How does a small helical binder fit a surface that mixes aromatic rings and prolines with charged side chains and exposed backbone? It has to cover the nonpolar patches without stripping polar groups of water and leaving them unpaired. The target here is a transmembrane protein from Rhodopirellula, possibly just one domain of it, and the binder is a 66-residue miniprotein.

Target sequence: MVDVFAKTPRYVLKDGANPTGPPVISAAADPHSVVIHGFSDKPDYDVFVSASSLELTPYPLVKGFLKNQCELDTDVLRLIVLDPVSPTQACLDATTLQAVLEALRIGSKSVPVSHRLRRDPSSSGYRIEPIACSSPASPLS

Starting binder: PSARELIRELFNKLEKLYGNNPGDADDFMDEARSREELKEKVIDLYAFMPKIIKKEDYLKIIKALN

A model of the two together, with the target as the first chain:
Amino acid sequence: MVDVFAKTPRYVLKDGANPTGPPVISAAADPHSVVIHGFSDKPDYDVFVSASSLELTPYPLVKGFLKNQCELDTDVLRLIVLDPVSPTQACLDATTLQAVLEALRIGSKSVPVSHRLRRDPSSSGYRIEPIACSSPASPLS
Amino acid sequence: PSARELIRELFNKLEKLYGNNPGDADDFMDEARSREELKEKVIDLYAFMPKIIKKEDYLKIIKALN
């Protein structure tokens, strides 16, 4: 089994009061998704902001926010993008907000990468793809 | 004033700018397991937000954590 891990995000980006994320393309049959940008270190944040024309503000990612988001409608897939380098990046790694909350609770500096976002060349949006697990682990197997 | 009070005051200013999130300061501080870890978190916060956080406010907090 090969797991992909990334640094636990510590900051989000806000446009005013709301966290921002990449535009996401939703199909009618897919669950509704909420995606935000996340950053683990200042140099990663600096790279992203230098490539952005928007006036974005970093804000610390705290467990109260994560708990509140995870207690909302469970039919919504809530993801955070992990250390993007530009707004036009072709492929983004992401994890769930629940995984980040768990990492903060246990003091882990890493989170599993559970999803990828791929930029659609025919639009400015991203499509969300779950990462296939090389071992579909079952507690019974 | 204590480091915790100074950090709450800082977050009150941030909340006025970005929206009201009561308890963010306490969540931020409670995630630190030690004074040294809290100091590292404050240094990191200022590094991320040097145009928003006044240097004087940052230095007061660092002094209170020493």

All structures and outcomes here come from computation, not from experiment. Each design is made from the current lead, initially the starting binder, and compared with it. Substitutions are always in the binder.

Design 1 is Asp44Ser, in helix 3. The aspartate forms a salt bridge with target Arg10 and a hydrogen bond with target Tyr11. After the substitution, the binder shows a predicted loss in affinity, and Asp44 stays. Serine hydrogen-bonds to both partners, so the likely cost is the missing charge opposite the arginine.

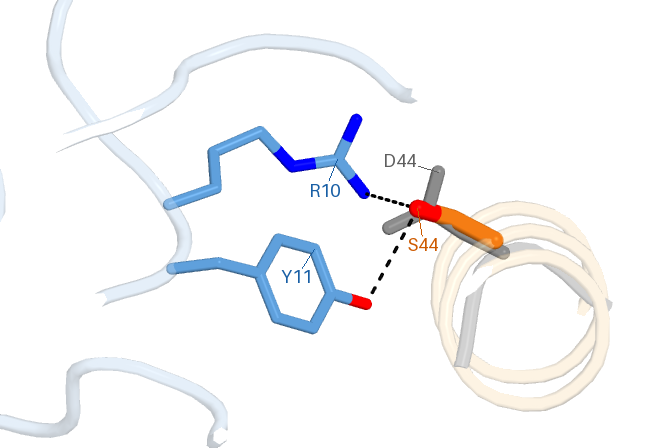
Asp44Ser, with the old side chain in gray, the new one in orange, and target Arg10 and Tyr11 in blue. Only one of the repeated predictions is pictured each time, with dashes for its possible hydrogen bonds; the text goes by what most predictions agree on, which may be fewer bonds.

Design 2 is Tyr18Leu, in helix 1, where the tyrosine lies against target Thr57 and Tyr59. The computed verdict is greatly reduced binding, and the lead stands. The variant cannot be placed reliably on the target. Leucine probably lacks the reach and flat face that the ring offers this patch.

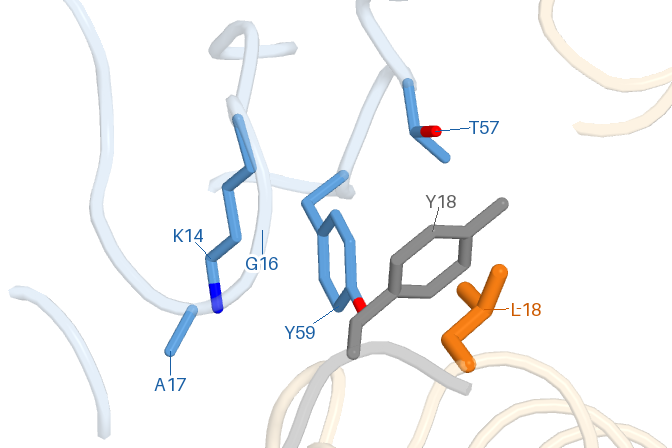
Tyr18Leu beside target Lys14, Gly16, Ala17, Thr57 and Tyr59.

Design 3 is Phe48Tyr, in helix 3. The phenylalanine sits among target Tyr11, Asp41, Lys42, Tyr45 and Pro58. Swap in tyrosine and the model gives a much stronger binder, which becomes the current lead. The ring keeps those neighbors except Asp41 and adds a hydrogen bond to the backbone of target Lys42, while binder Asp44 loses its bond to target Tyr11. The hydroxyl seems to supply a polar anchor while preserving the aromatic fit.

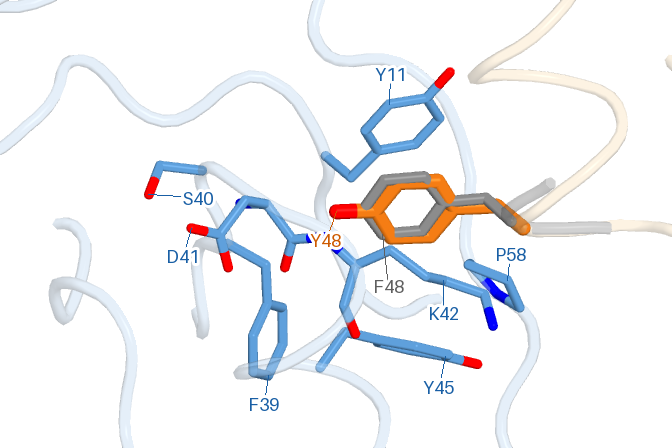
Phe48Tyr among target Tyr11, Asp41, Lys42, Tyr45 and Pro58.

Design 4 is Phe11Arg/Asn21Leu/Ala47Val. Binder Phe11, in helix 1, rests on target Tyr59 and Pro60; loop residue Asn21 has no steady partner; and Ala47, in helix 3, grazes target Lys42. This variant's predicted engagement with the target fades sharply, and it is dropped. No dependable complex emerges. Putting a charge on a nonpolar patch is a plausible cause, but the substitutions cannot be separated.

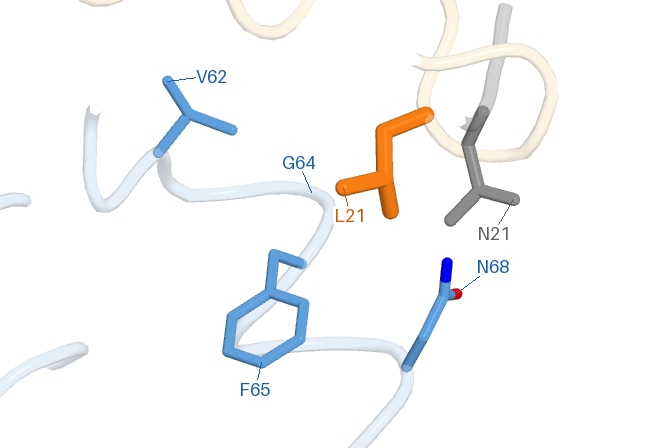
Asn21Leu near target Val62, Gly64, Phe65 and Asn68.

Design 5 is Asn20Arg/Glu31Arg/Arg33Ser. Loop residue Asn20 hydrogen-bonds to target Lys14 and Tyr59; Glu31, in helix 2, bonds to the backbone of target Lys63; and loop residue Arg33 brushes target Gly107. After these substitutions, the binder shows a large loss in computed affinity, and none is kept. Its position on the target is uncertain. New arginines near target lysines may be repelled, though no single change can be blamed.

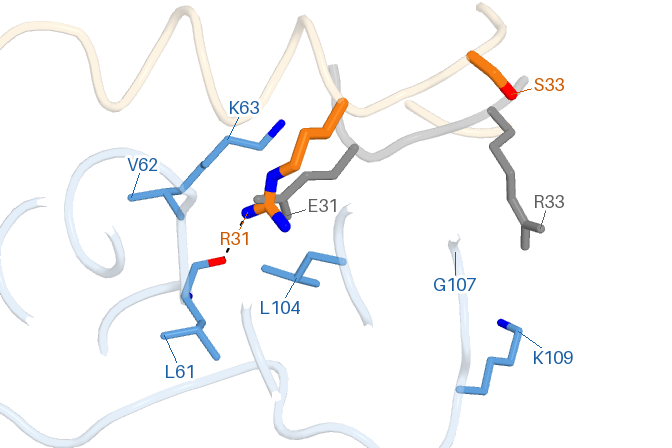
Glu31Arg/Arg33Ser with target Val62, Lys63, Leu104, Gly107 and Lys109.

Design 6 is Leu14Phe/Leu17Lys/Ala47Ser. In helix 1, Leu14 contacts target Tyr59 and Leu17 has no lasting contact, while Ala47 in helix 3 just reaches target Lys42. The predicted verdict is improved binding, and all three enter the current lead. Phe14 still meets Tyr59, Lys17 finds no steady partner, and the backbone of Ser47 hydrogen-bonds to Lys42. Elsewhere, binder Asp24 picks up target Val62, Asp44 regains its bond to target Tyr11, and Glu31 loses its bond to target Lys63. Ring-to-ring packing or the new backbone bond could account for the gain, but neither is isolated.

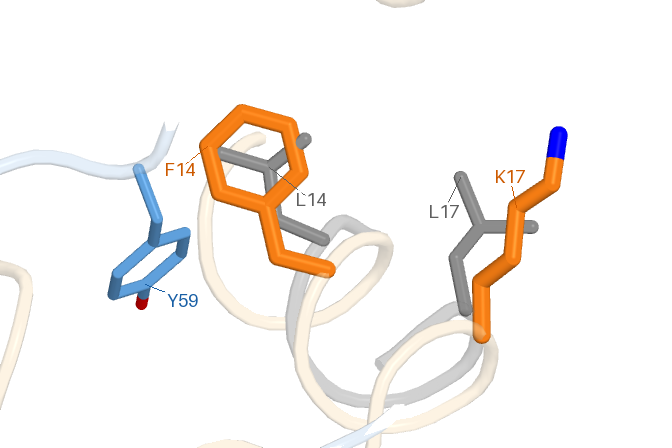
Leu14Phe/Leu17Lys with target Tyr59.

Design 7 is Asp24Glu, in helix 2. The aspartate hydrogen-bonds to target Tyr59 and leans on both that ring and target Val62. Swap in glutamate and the binder ends up stronger by prediction, taking over as the current lead. Glu24 keeps the same contacts. Binder Tyr18 now reaches target Gly16, and binder Asn20 trades its hydrogen bond to Tyr59 for one to the backbone of target Ala17. The extra methylene may let the neighboring loop settle more favorably.

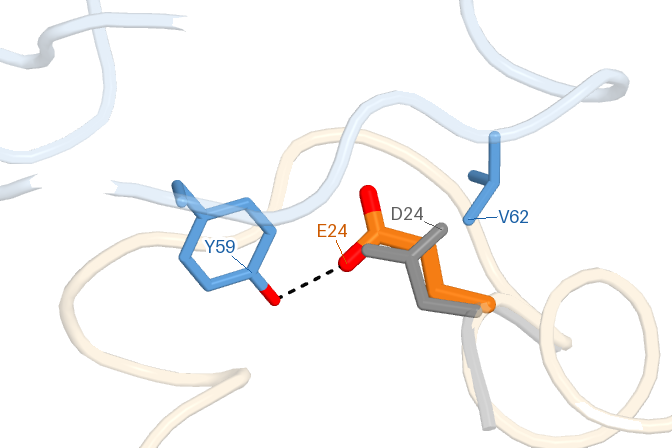
Asp24Glu beside target Tyr59 and Val62.

Design 8 is Tyr48Arg. The tyrosine nestles among target Tyr11, Lys42, Tyr45 and Pro58 and bonds to the Lys42 backbone. The variant's engagement is expected to fade steeply, so Tyr48 remains. The model finds no convincing bound arrangement. A flexible cation presumably replaces the ring poorly, especially beside a lysine.

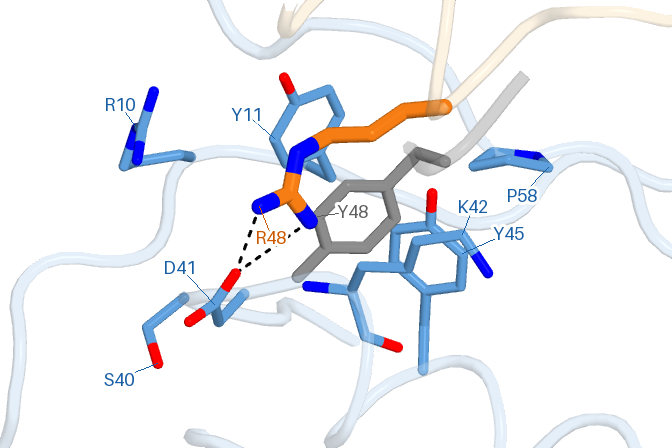
Tyr48Arg among target Arg10, Tyr11, Lys42, Tyr45 and Pro58.

Design 9 is Leu45Asp, in helix 3. The leucine presses against target Tyr11 and Pro60, and its backbone hydrogen-bonds to that tyrosine. After the substitution, predicted affinity falls far below that of the current lead, which is retained. The new contacts cannot be read with confidence. Burying a carboxylate against these rings probably costs hydration as well as hydrophobic contact.

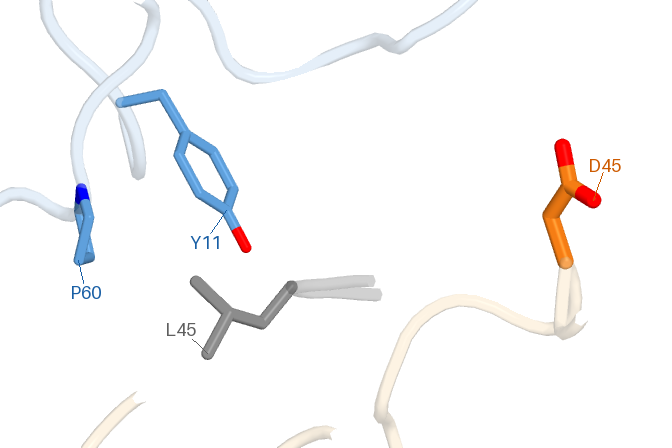
Leu45Asp, laid onto the earlier design's pose, with target Tyr11 and Pro60.

Design 10 is Glu31Phe/Arg33His/Tyr48Glu. In the current lead, Glu31 and Arg33 bond to the backbone at target Lys63 and Ile106, respectively, and Tyr48 fills its pocket by target Lys42. The modelled verdict is severely reduced binding, and the set is discarded. The complex is poorly defined. Losing the ring at binder position 48 may be enough, as Tyr48Arg suggests, but the other changes could contribute.

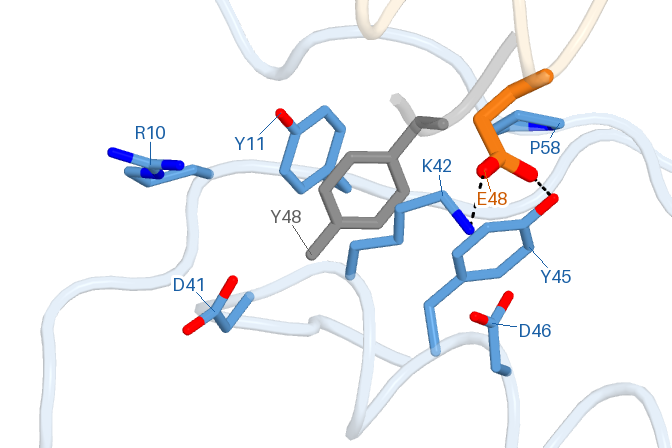
Tyr48Glu among target Tyr11, Asp41, Lys42, Tyr45 and Pro58.

Design 11 is Phe11Tyr/Leu45Glu/Tyr48Trp. Binder Phe11 and Leu45 both touch target Pro60, while Leu45 and Tyr48 share target Tyr11. Swap in all three and the prediction is a far weaker binder, leaving the lead unchanged. No trustworthy placement results. The glutamate may repeat the problem of Leu45Asp, and tryptophan may crowd the pocket, but their effects are entangled.

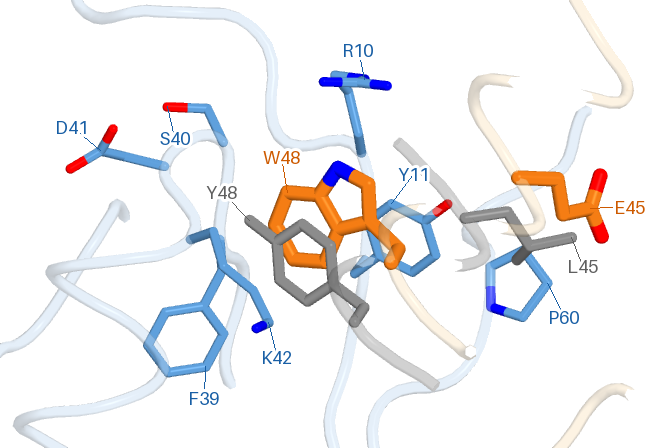
Leu45Glu/Tyr48Trp with target Arg10, Tyr11, Asp41, Lys42 and Pro60.

Design 12 is Asp27Ile, in helix 2. The aspartate lies along target Val62 and hydrogen-bonds to the backbone of target Gly64. The variant's computed engagement drops heavily, and Asp27 stays. The bound geometry is unresolved. Isoleucine could suit a neighboring valine, but its side chain cannot accept a hydrogen bond, which is the likelier need here.

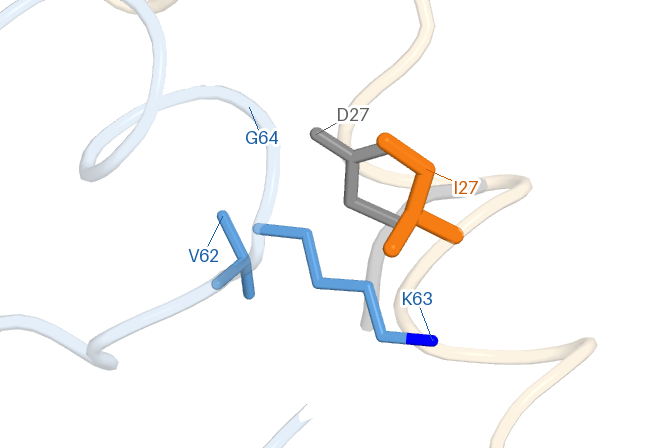
Asp27Ile beside target Val62, Lys63 and Gly64.

Design 13 is Met49Asn, in the loop after helix 3, where methionine only skims target Pro58, Tyr59 and Pro60. After the substitution, the binder shows a large predicted loss in affinity, and Met49 is kept. Asparagine grazes Pro58 alone. Binder Phe28 and Glu31 gain contact with target Val62, but Tyr18 loses its hold on target Lys14 and Tyr59, and Asn20 its bond to target Ala17. Methionine's light contacts do not explain so large an effect; it may help set how the binder sits.

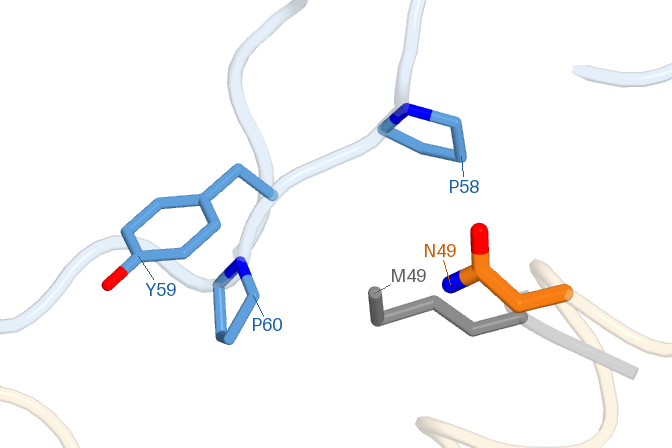
Met49Asn near target Pro58, Tyr59 and Pro60.

Design 14 is Asn20Leu. This loop asparagine hydrogen-bonds to target Lys14 and the backbone of target Ala17, and touches target Phe65. The computed verdict is much reduced binding, so the lead holds. Leucine rests on target Tyr59 instead, binder Tyr18 slips off target Gly16 and Tyr59, and binder Asn21 loses a hydrogen bond to target Asn68. The amide appears to organize contacts along the whole loop.

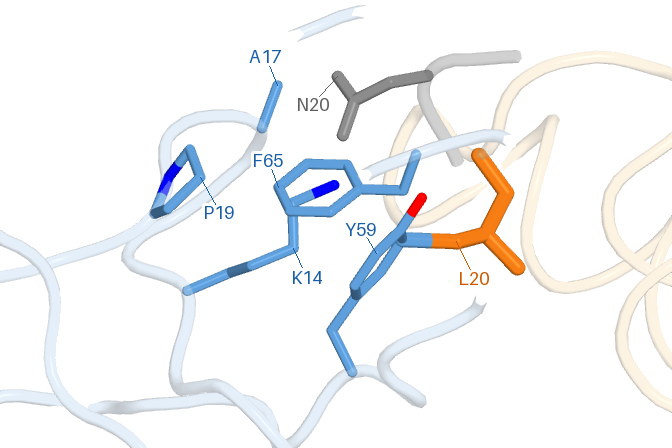
Asn20Leu with target Lys14, Ala17, Tyr59 and Phe65.

Design 15 is Lys17Ile/Met49Ile/Ile52Asn. Binder Lys17 lightly touches target Gly16 and Ala17, Met49 skims target Pro58 through Pro60, and loop residue Ile52 sits against target Thr57. Swap these in and the modelled binder ends up much weaker, so none carries forward. Ile17 stays marginal, Ile49 settles on Pro58, and Asn52 hardly reaches Thr57. Binder Asn20 gains contact with target Tyr59 but loses its bonds to target Lys14 and Ala17. Those lost bonds and the looser fit at Thr57 may both matter.

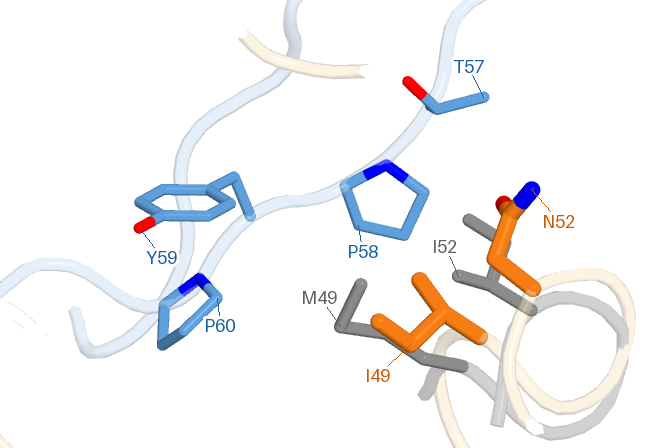
Met49Ile/Ile52Asn along target Thr57, Pro58, Tyr59 and Pro60.

Design 16 is Phe14His/Glu31Val/Lys41Tyr. Binder Phe14 meets target Tyr59, Glu31 bonds to the backbone of target Lys63, and Lys41, in helix 3, brushes target Tyr11. The variant's engagement is predicted to weaken greatly, and it is set aside. Its binding mode is uncertain. Histidine is more polar than phenylalanine and valine cannot make glutamate's hydrogen bond, but the cause is not isolated.

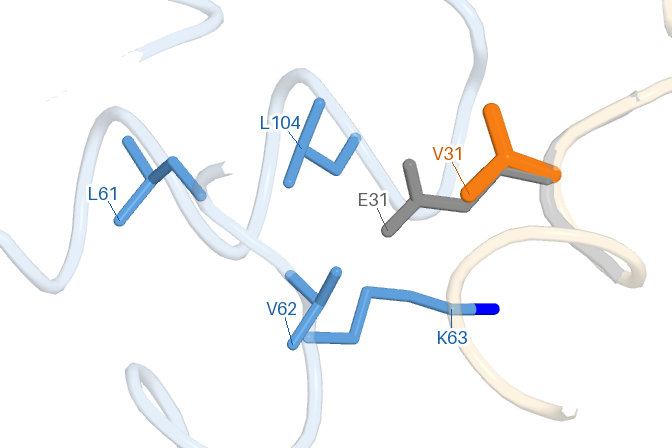
Glu31Val, laid onto the earlier design's pose, with target Leu61, Val62, Lys63 and Leu104.

Design 17 is Tyr48Phe, returning to the starting residue where tyrosine fills the pocket and bonds to the backbone of target Lys42. After the substitution, the binder shows a loss in computed affinity, and Tyr48 is retained. Phenylalanine contacts target Tyr11, Asp41, Lys42 and Tyr45, but lacks the hydrogen bond and the contact with target Pro58. As in design 3, the hydroxyl appears to make the difference.

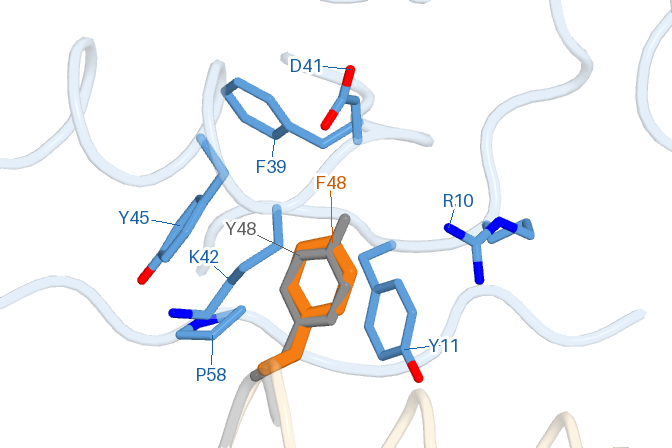
Tyr48Phe among target Tyr11, Asp41, Lys42, Tyr45 and Pro58.

Design 18 is Gly19Asp, in the loop after helix 1, where glycine makes glancing contact with target Lys14, Ala17 and Tyr59. The predicted verdict is reduced binding, and Gly19 stays. Aspartate brushes only Ala17. Binder Tyr18 leaves target Gly16, and Asn20 and Asn21 lose their bonds to target Ala17 and Asn68, respectively. Glycine may allow a loop shape that aspartate disfavors.

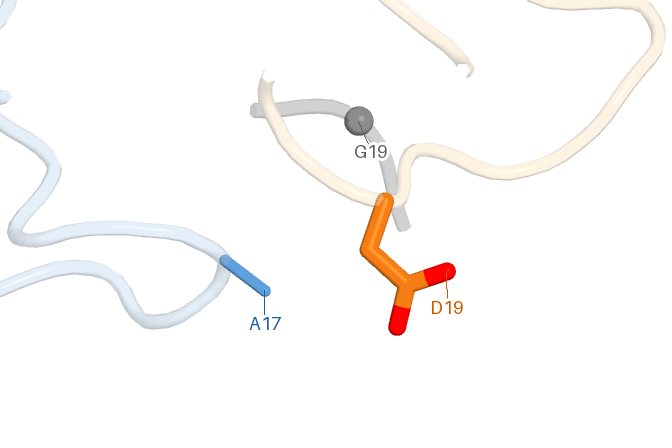
Gly19Asp, with the old binder laid onto the new pose, beside target Ala17.

The best overall is design 7, which carries Leu14Phe/Leu17Lys/Asp24Glu/Ala47Ser/Phe48Tyr. It is predicted to bind far better than the starting binder, through a confidently modelled interface.

Final binder: PSARELIRELFNKFEKKYGNNPGEADDFMDEARSREELKEKVIDLYSYMPKIIKKEDYLKIIKALN

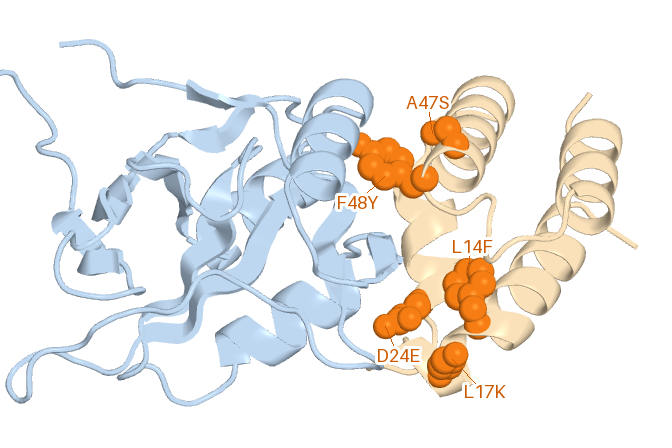
The final complex, with the target in pale blue, the binder in pale orange, and side chains that differ from the start as orange spheres.

The predictions favor a nonpolar and aromatic center over target Tyr11 and the strand from target Thr57 to Pro60. At binder position 48 they prefer tyrosine, which both fills the pocket and bonds to the target backbone; phenylalanine does less well and arginine far worse. They also favor tyrosine over leucine at binder position 18, leucine over an acid at 45, and methionine over asparagine at 49. Binder Phe11, Phe14, Phe28 and Ile52 complete this surface, although none is tested alone.

Around that center, the predictions favor specific polar partners on the binder: Asp44 opposite target Arg10, glutamate rather than aspartate at 24 beside target Tyr59, Asp27 at the backbone of target Gly64, and a Gly19–Asn20 loop that presents an amide to target Lys14 and Ala17. They argue against putting charge into the nonpolar center, replacing the hydrogen-bonding side chains at 20 and 27 with aliphatic ones, and assuming that a residue with only light contacts is free to change.